Editing a minibinder against flagellar protein FlgN

The binder covered a long, mostly helical surface of FlgN, a flagellar protein from Bacillota, where hydrophobic patches lay among charged side chains, many of them acidic. The 91-residue starting design met this surface mainly through its first and third helices and neighboring loops.

Target sequence: MEKDFTGLLETMEKQSDVYERLLSLANEKQPVLVKGNIPELEKITKAEEILILQIGRLEEKRQVLHRSLASHFALSPGDLTVSELETLAGEEMAAKLKLLCEKMVGTLQKLETINRSNSYLIEKSLDYLDFSLNVITSDNTASSYNGKEEKEKDKPSKIFDRKV

Starting design: SPREFERRLREQRERLRRILRRRRRLYRRMLRALEERFRRDPDDSPRARRRRARLHELEQMGDDPFPMDFARVFTASFFYDFFYDPRFRRR

Predicted structure:
Amino acid sequence: MEKDFTGLLETMEKQSDVYERLLSLANEKQPVLVKGNIPELEKITKAEEILILQIGRLEEKRQVLHRSLASHFALSPGDLTVSELETLAGEEMAAKLKLLCEKMVGTLQKLETINRSNSYLIEKSLDYLDFSLNVITSDNTASSYNGKEEKEKDKPSKIFDRKV
Amino acid sequence: SPREFERRLREQRERLRRILRRRRRLYRRMLRALEERFRRDPDDSPRARRRRARLHELEQMGDDPFPMDFARVFTASFFYDFFYDPRFRRR
């Protein structure tokens, strides 16, 4: 029992640390998005994805340890909450788990808030890019900017008209 | 030059769209894997049912333009193990 509880806390401490790193990266995205630095944004999002996958593996390990701990008390996993642990094993053990759970939830709530803000900024960045390109292409007839697009340049005057 | 400016804008837009597509694929893959794991779990307590319902709800929101909030997915995965207690439920 003690080993499973220690392992559970250690796993959740690692998860908490990764959540904090995700929060730090999410905060870094704000000025990057304001400045429109898309290459730096890509670097940050790749780092986030590594951490997200690590959380997935840690969450799987946490669930195994939770099930093992519940089995020790002859309970199904759904019955071993912080409250039930306090009743079965005492205040000290339950307090450690509760504190860590509350920390994790708090970090994730902050992350949710900043992610919503970053998602709005990303949406606005796309709107700006779409709008800017639409303005530029509307002066060039319906031809695409996809390179070989216009199978031929038949309207060069439109290009020269935009020179200043 | 105007062509270089346009090329840079198209390049940035495509890169940003790639970032979003990659993130959306990861989100959907993780959520489906997690939902399947809990669907196969024989635990049918009220808490387990609530977690499955929440994960399903998050999957239905996958049509939202920004279904990239892994924070809600992670919370749904562990919250119901520790804090939701039907014996104290009165919501």

All structures and outcomes here were computed predictions, not measurements. Each trial edited the working design, meaning the best binder so far. Edits came in groups, so explanations for single positions are inferences.

Trial 1 combined R23Q, R72K and Y84D. In the first helix, R23 formed salt bridges with target E48 and E49 but sat near positively charged K29. Binder R72 paired with target E112, and Y84 grazed target T81. Predicted binding was stronger, and all three edits were kept. Q23 lay against target T45 and hydrogen-bonded to E48, suggesting that a neutral amide preserved polar contact while avoiding repulsion. K72 still met target E112, and D84 had no steady partner.

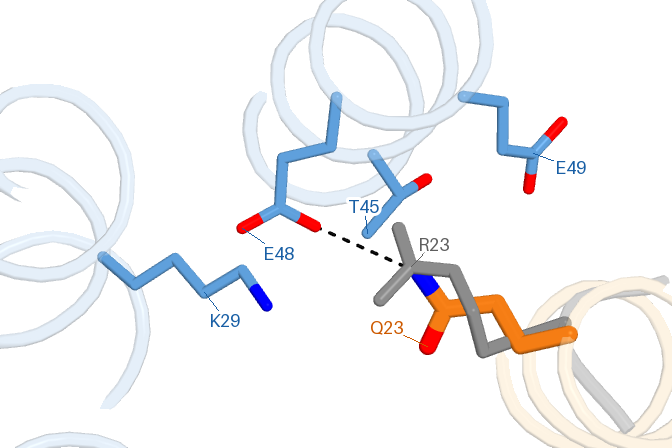
R23Q beside target K29, T45, E48 and E49, with the old side chain gray, the new one orange and target residues blue. Each close-up shows one of several predicted models, with close polar atoms joined by dashes; a bond that most other predictions lack is treated as absent in the text.

Trial 2 made E4S, R7E and F66L. Only the loop residue F66 had a steady partner, target E123. Predicted affinity fell, and the edits were dropped. L66 still reached E123, but nearby binder D69 lost its packing against target E112 and N115. The aromatic ring may have helped position this loop.

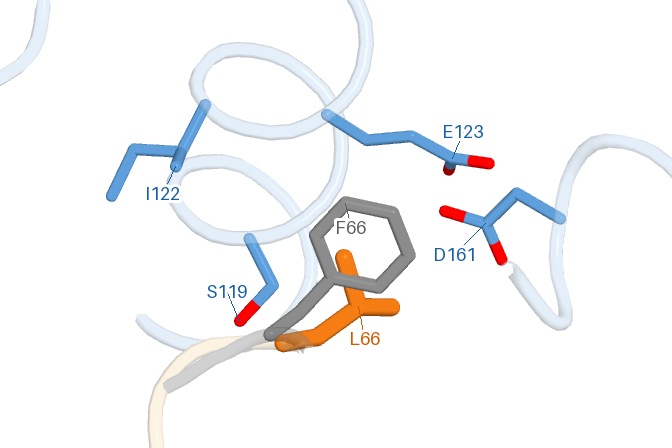
F66L near target S119, I122 and E123.

Trial 3 introduced R29E, A71G and T75R. In the third helix, A71 nestled against target L108 and L111, while T75 skimmed target L108 and E112. R29 had no lasting contact. The result was a predicted loss. Although R75 gained a salt bridge to target E112, G71 only brushed the surface. Glycine probably cost both packing and helix stability.

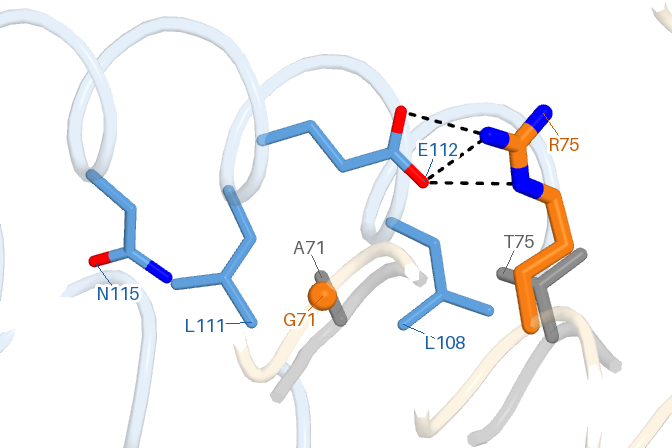
A71G and T75R with target L108, L111, E112 and N115.

Trial 4 brought P67K, F78L and F82M. P67 touched target I122, and F78 met target R62, M104, V105 and L108. The loop residue F82 sat among target M12, R62, H66, V82, L97 and C101. This variant was predicted to bind more tightly and became the working design. M82 retained a backbone hydrogen bond to target V82 and newly reached L8, T81 and L85. L78 kept target R62 and M104, while K67 left the interface. Replacing two rigid rings may have improved the fit.

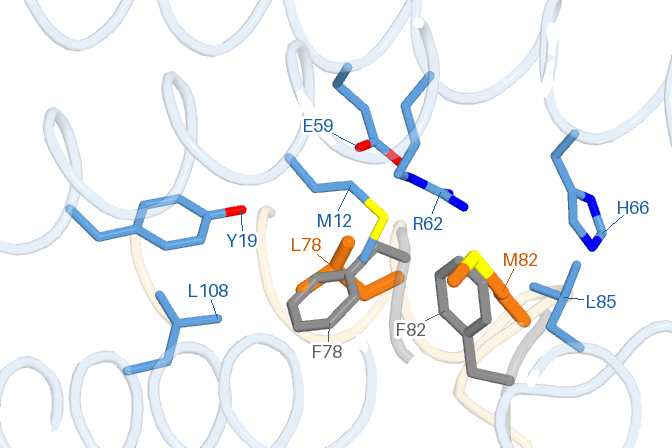
F82M and F78L among target M12, Y19, R62, H66 and L85.

Trial 5 tested R15D, R18I and F70I. Both arginines paired with target E42, and F70 rested on target I52. Predicted binding was about the same, so the working design stayed. Both salt bridges disappeared, while D15 still touched target I38 and I70 still met I52. These charge pairs therefore seemed dispensable.

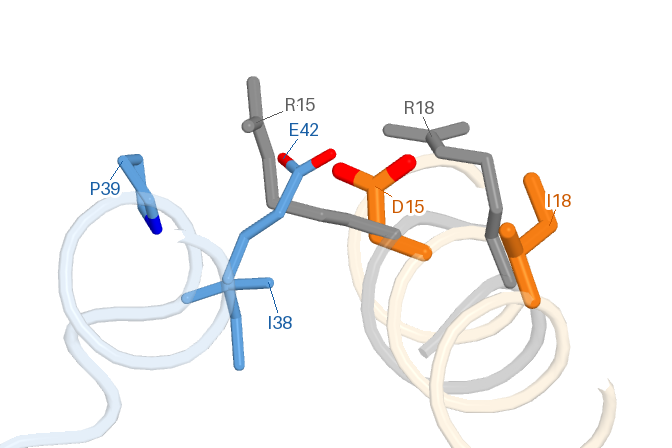
R15D and R18I beside target I38, P39 and E42.

Trial 6 combined R37F, A71Q and M82I. R37 hydrogen-bonded to target Q63, A71 touched target L111 and E112, and M82 occupied the pocket around target M12. The variant was expected to be a much weaker binder. It adopted a different pose, with F37 against target M12 and R62 and neither Q71 nor I82 holding contact. Glutamine may have crowded a tight site, or branched isoleucine fitted poorly, but the rearrangement obscured the cause.

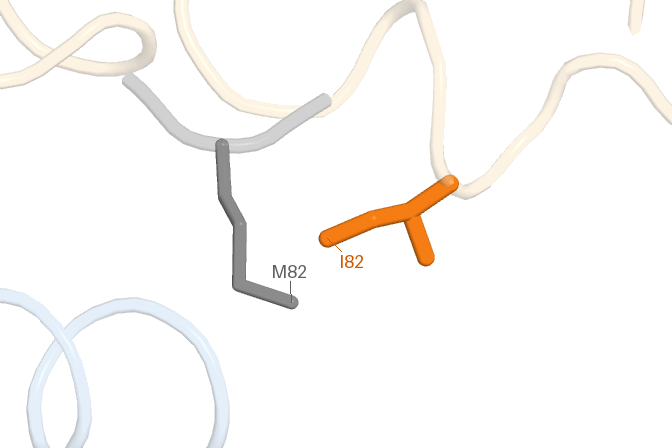
M82I, with the old binder laid onto the new pose.

Trial 7 made E6K, R37K and A71V. E6 touched target I136, R37 met target Q63, and A71 faced target L111 and E112. Predicted affinity hardly moved, and the edits were not kept. K6 held its contact, K37 added a salt bridge to target E59, and V71 also reached target L108. Binder position 71 apparently had room for a slightly larger hydrophobic group.

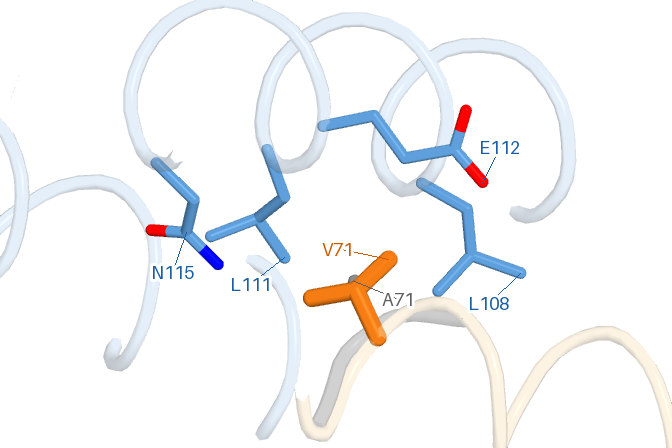
A71V with target L108, L111, E112 and N115.

Trial 8 introduced F66V, A71G and L78Q. F66 lay on target I122 and E123, A71 on target L111 and E112, and L78 on target R62 and M104. A large predicted loss followed. V66 kept E123, G71 lost steady contact, and Q78 hydrogen-bonded to target Y19 but no longer packed against M104. New polar contacts probably could not repay the lost hydrophobic packing.

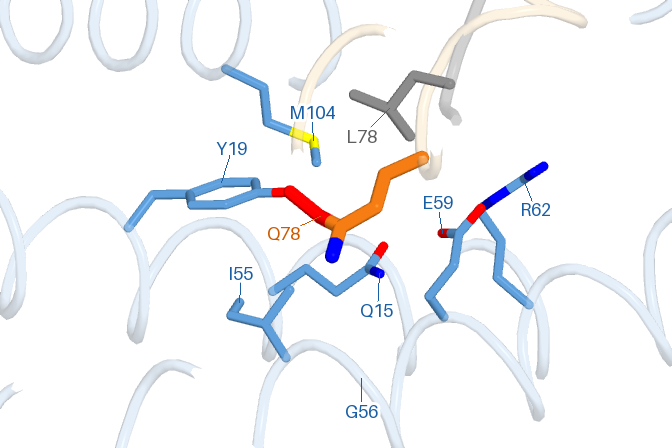
L78Q among target Y19, E59, R62 and M104.

Trial 9 tested R37W, R47E and F79M. R37 bonded to target Q63, R47 in the second helix bonded to the backbone of target G78, and F79 grazed target V105. Predicted binding was far weaker. The pose changed, with W37 against target M12 and R62, E47 unpartnered and M79 brushing target S132. As in trial 6, an aromatic at binder position 37 may have competed for the patch that M82 had occupied.

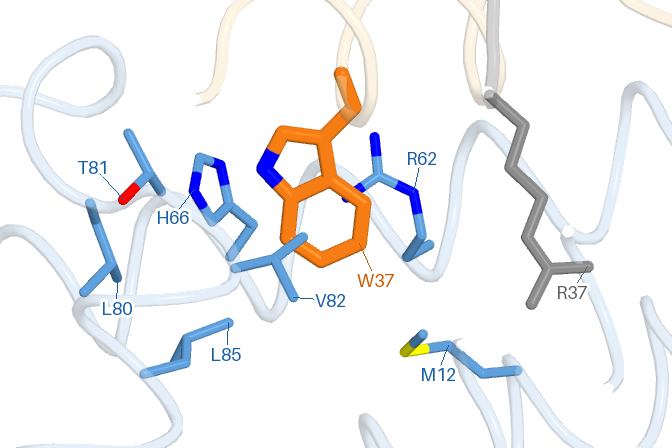
R37W near target M12, R62 and H66, with the old binder laid onto the new pose.

Trial 10 brought R22K, F70E and L78M. R22 paired with target E42 and E49 and hydrogen-bonded to T45. F70 covered target I52, and L78 met target R62 and M104. Predicted affinity fell sharply. K22 only skimmed the surface, E70 put a charge against hydrophobic I52, and M78 shifted to target Y19. Any of these could have hurt, including lysine's inability to reproduce arginine's spread of hydrogen bonds.

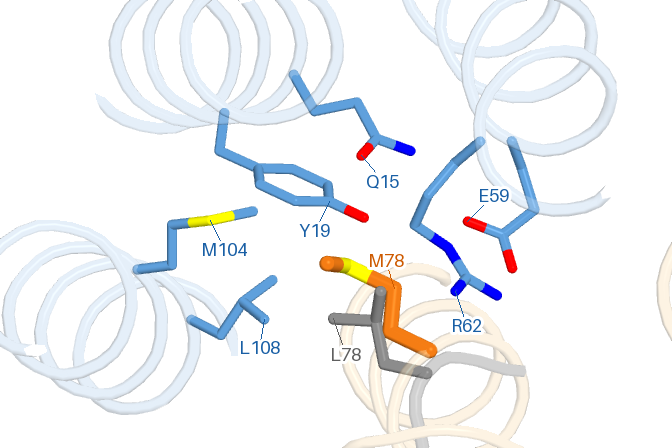
L78M beside target Y19, R62 and M104.

Trial 11 combined F79D, M82F and F88R. F79 lightly touched target V105, M82 filled its pocket, and F88 lay on target V82, C101 and V105. There was no clear predicted gain or loss, and the working design stood. D79 and R88 had no steady partners, while F82 kept the backbone bond and reached target L97 and C101. The pocket seemed to accept either residue, which cautioned against crediting methionine alone for trial 4.

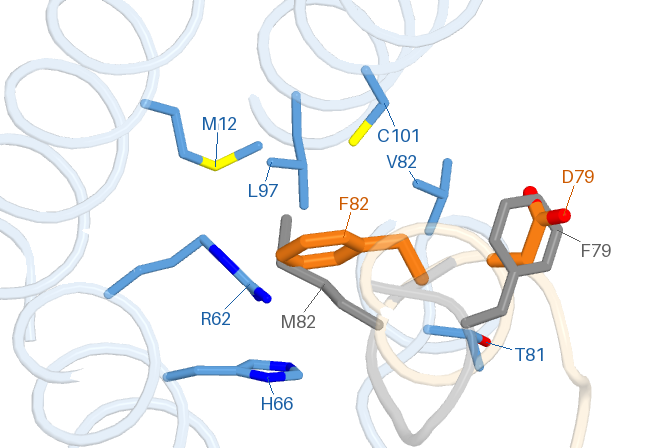
M82F and F79D with target M12, H66, V82, L97 and C101.

Trial 12 made M30Q, T75N and L78F. M30 touched target I52, T75 hydrogen-bonded to target E112, and L78 met target R62 and M104. The variant was predicted to bind more weakly. Q30 set a polar group against I52, N75 lost the hydrogen bond, and F78 added target Y19 and L108. The ring's wider reach either did not help or was outweighed by the other edits.

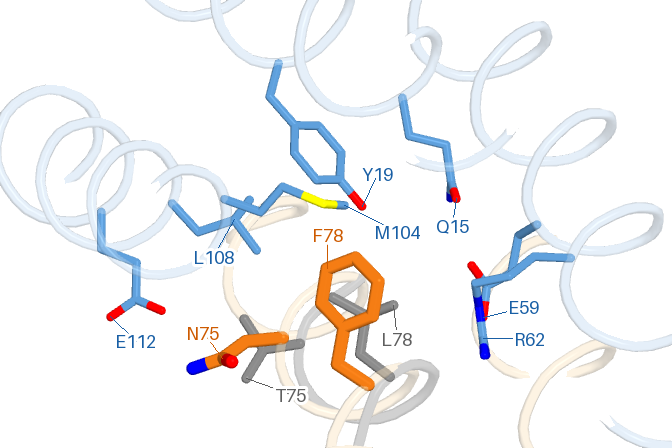
L78F and T75N near target Y19, R62, M104, L108 and E112.

Trial 13 introduced R17N, L26P and F83Y. R17 paired with target D130, and L26 lay on target E49, I52 and L53. Binder F83 touched target M12, V82, C101 and V105. Predicted binding was weaker. N17 lost the salt bridge, P26 lost contact, and Y83 kept only C101 and V105. Proline may also have distorted the first helix.

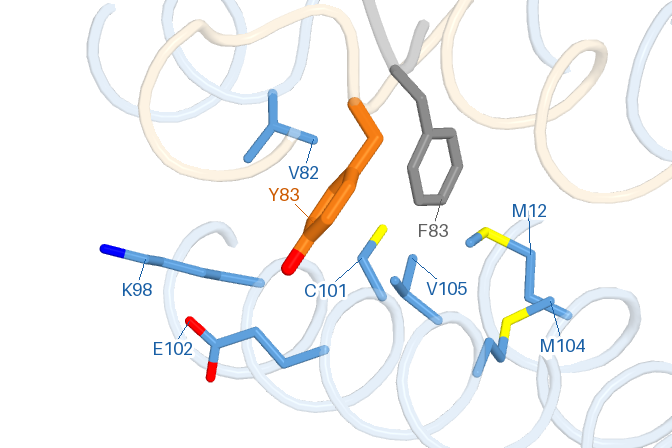
F83Y among target M12, V82, C101 and V105.

Trial 14 tested L9P, R13A and R15A. L9 and R13 rested on target L129 and L133, and the two arginines paired with target D130 and E42, respectively. Predicted affinity was essentially unchanged, and the edits were set aside. P9 kept L133 and A13 kept L129, but both salt bridges vanished. The contacts did not explain this tolerance, though the early part of the helix may simply have contributed little.

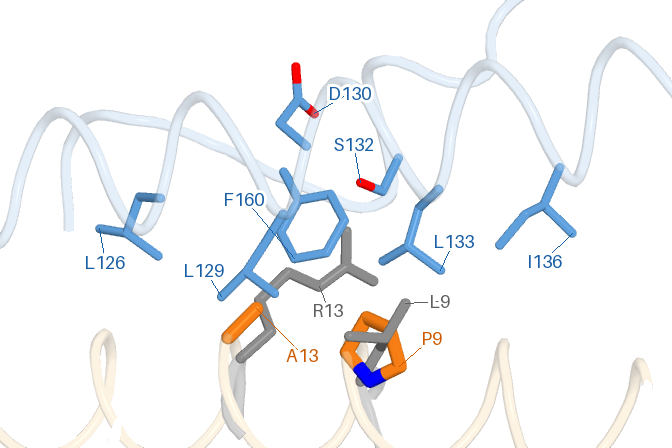
R13A and L9P beside target L126, L129, D130 and L133.

Trial 15 brought E6H, R10V and R91T. E6 touched target I136, R10 touched target L133, and terminal R91 hydrogen-bonded to target Q109 and the V105 backbone. Predicted binding stayed level, and nothing was carried forward. H6 and V10 kept their partners while T91 let go, suggesting that neither end of the binder was very selective.

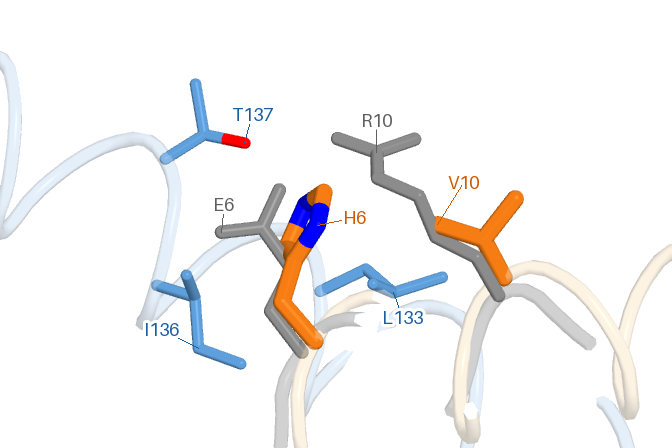
E6H and R10V with target L133, I136 and T137.

Trial 16 combined R15L, T75R and R87E. R15 paired with target E42, T75 bonded to target E112, and R87 paired with target E86. The variant was expected to bind about as well and was not adopted. L15 kept its packing, R75 formed a salt bridge with E112, and E87 paired with target K98 while approaching like-charged E102. These exchanges may have balanced out. Tolerance of T75R here also pointed toward A71G as the likelier problem in trial 3.

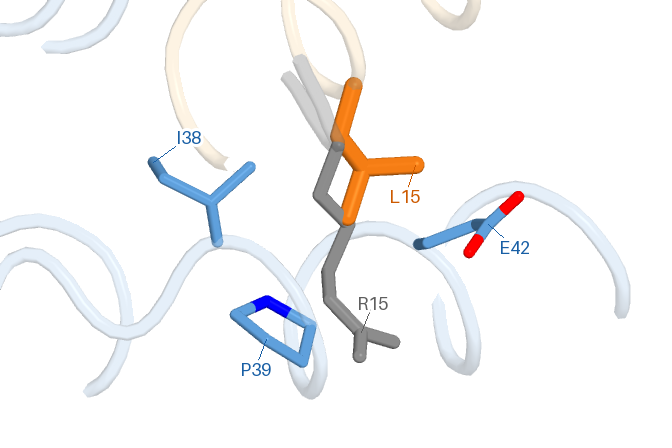
R15L beside target I38, P39 and E42.

The best design overall came from trial 4. It carried R23Q, P67K, R72K, F78L, F82M and Y84D, and was predicted to bind more tightly than the start, with a confidently modelled interface.

Final design: SPREFERRLREQRERLRRILRRQRRLYRRMLRALEERFRRDPDDSPRARRRRARLHELEQMGDDPFKMDFAKVFTASLFYDMFDDPRFRRR

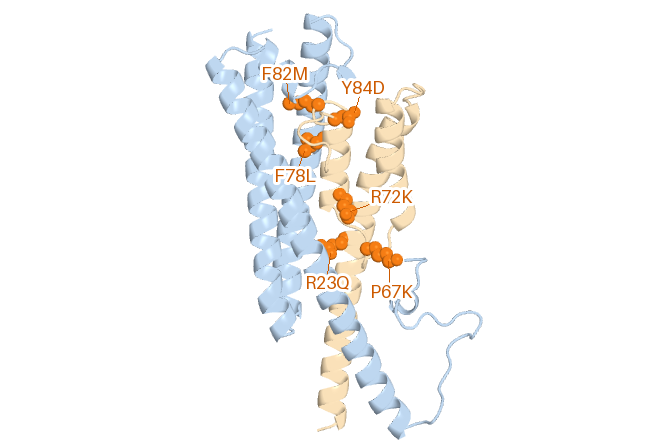
The final complex, with the target pale blue, the binder pale orange and side chains that differ from the start as orange spheres.

The predictions favored a binder anchored by hydrophobic packing from its third helix and flanking loops. That meant phenylalanine at 66 and 83, a nonpolar residue at 70, alanine or valine at 71, leucine at 78, and methionine or phenylalanine at 82. Binder F74 also lay in this core but was never varied. Along the first helix, they favored arginine at 22 facing the target's acids, neutral glutamine at 23, hydrophobic residues at 26 and 30, and arginine or lysine at 37. Binder positions 6, 10 and 15 and the tail appeared permissive. The changes to avoid, each seen only alongside other edits, were aromatics at 37, glycine or glutamine at 71, isoleucine at 82, proline at 26, and polar replacements at 30, 70 or 78.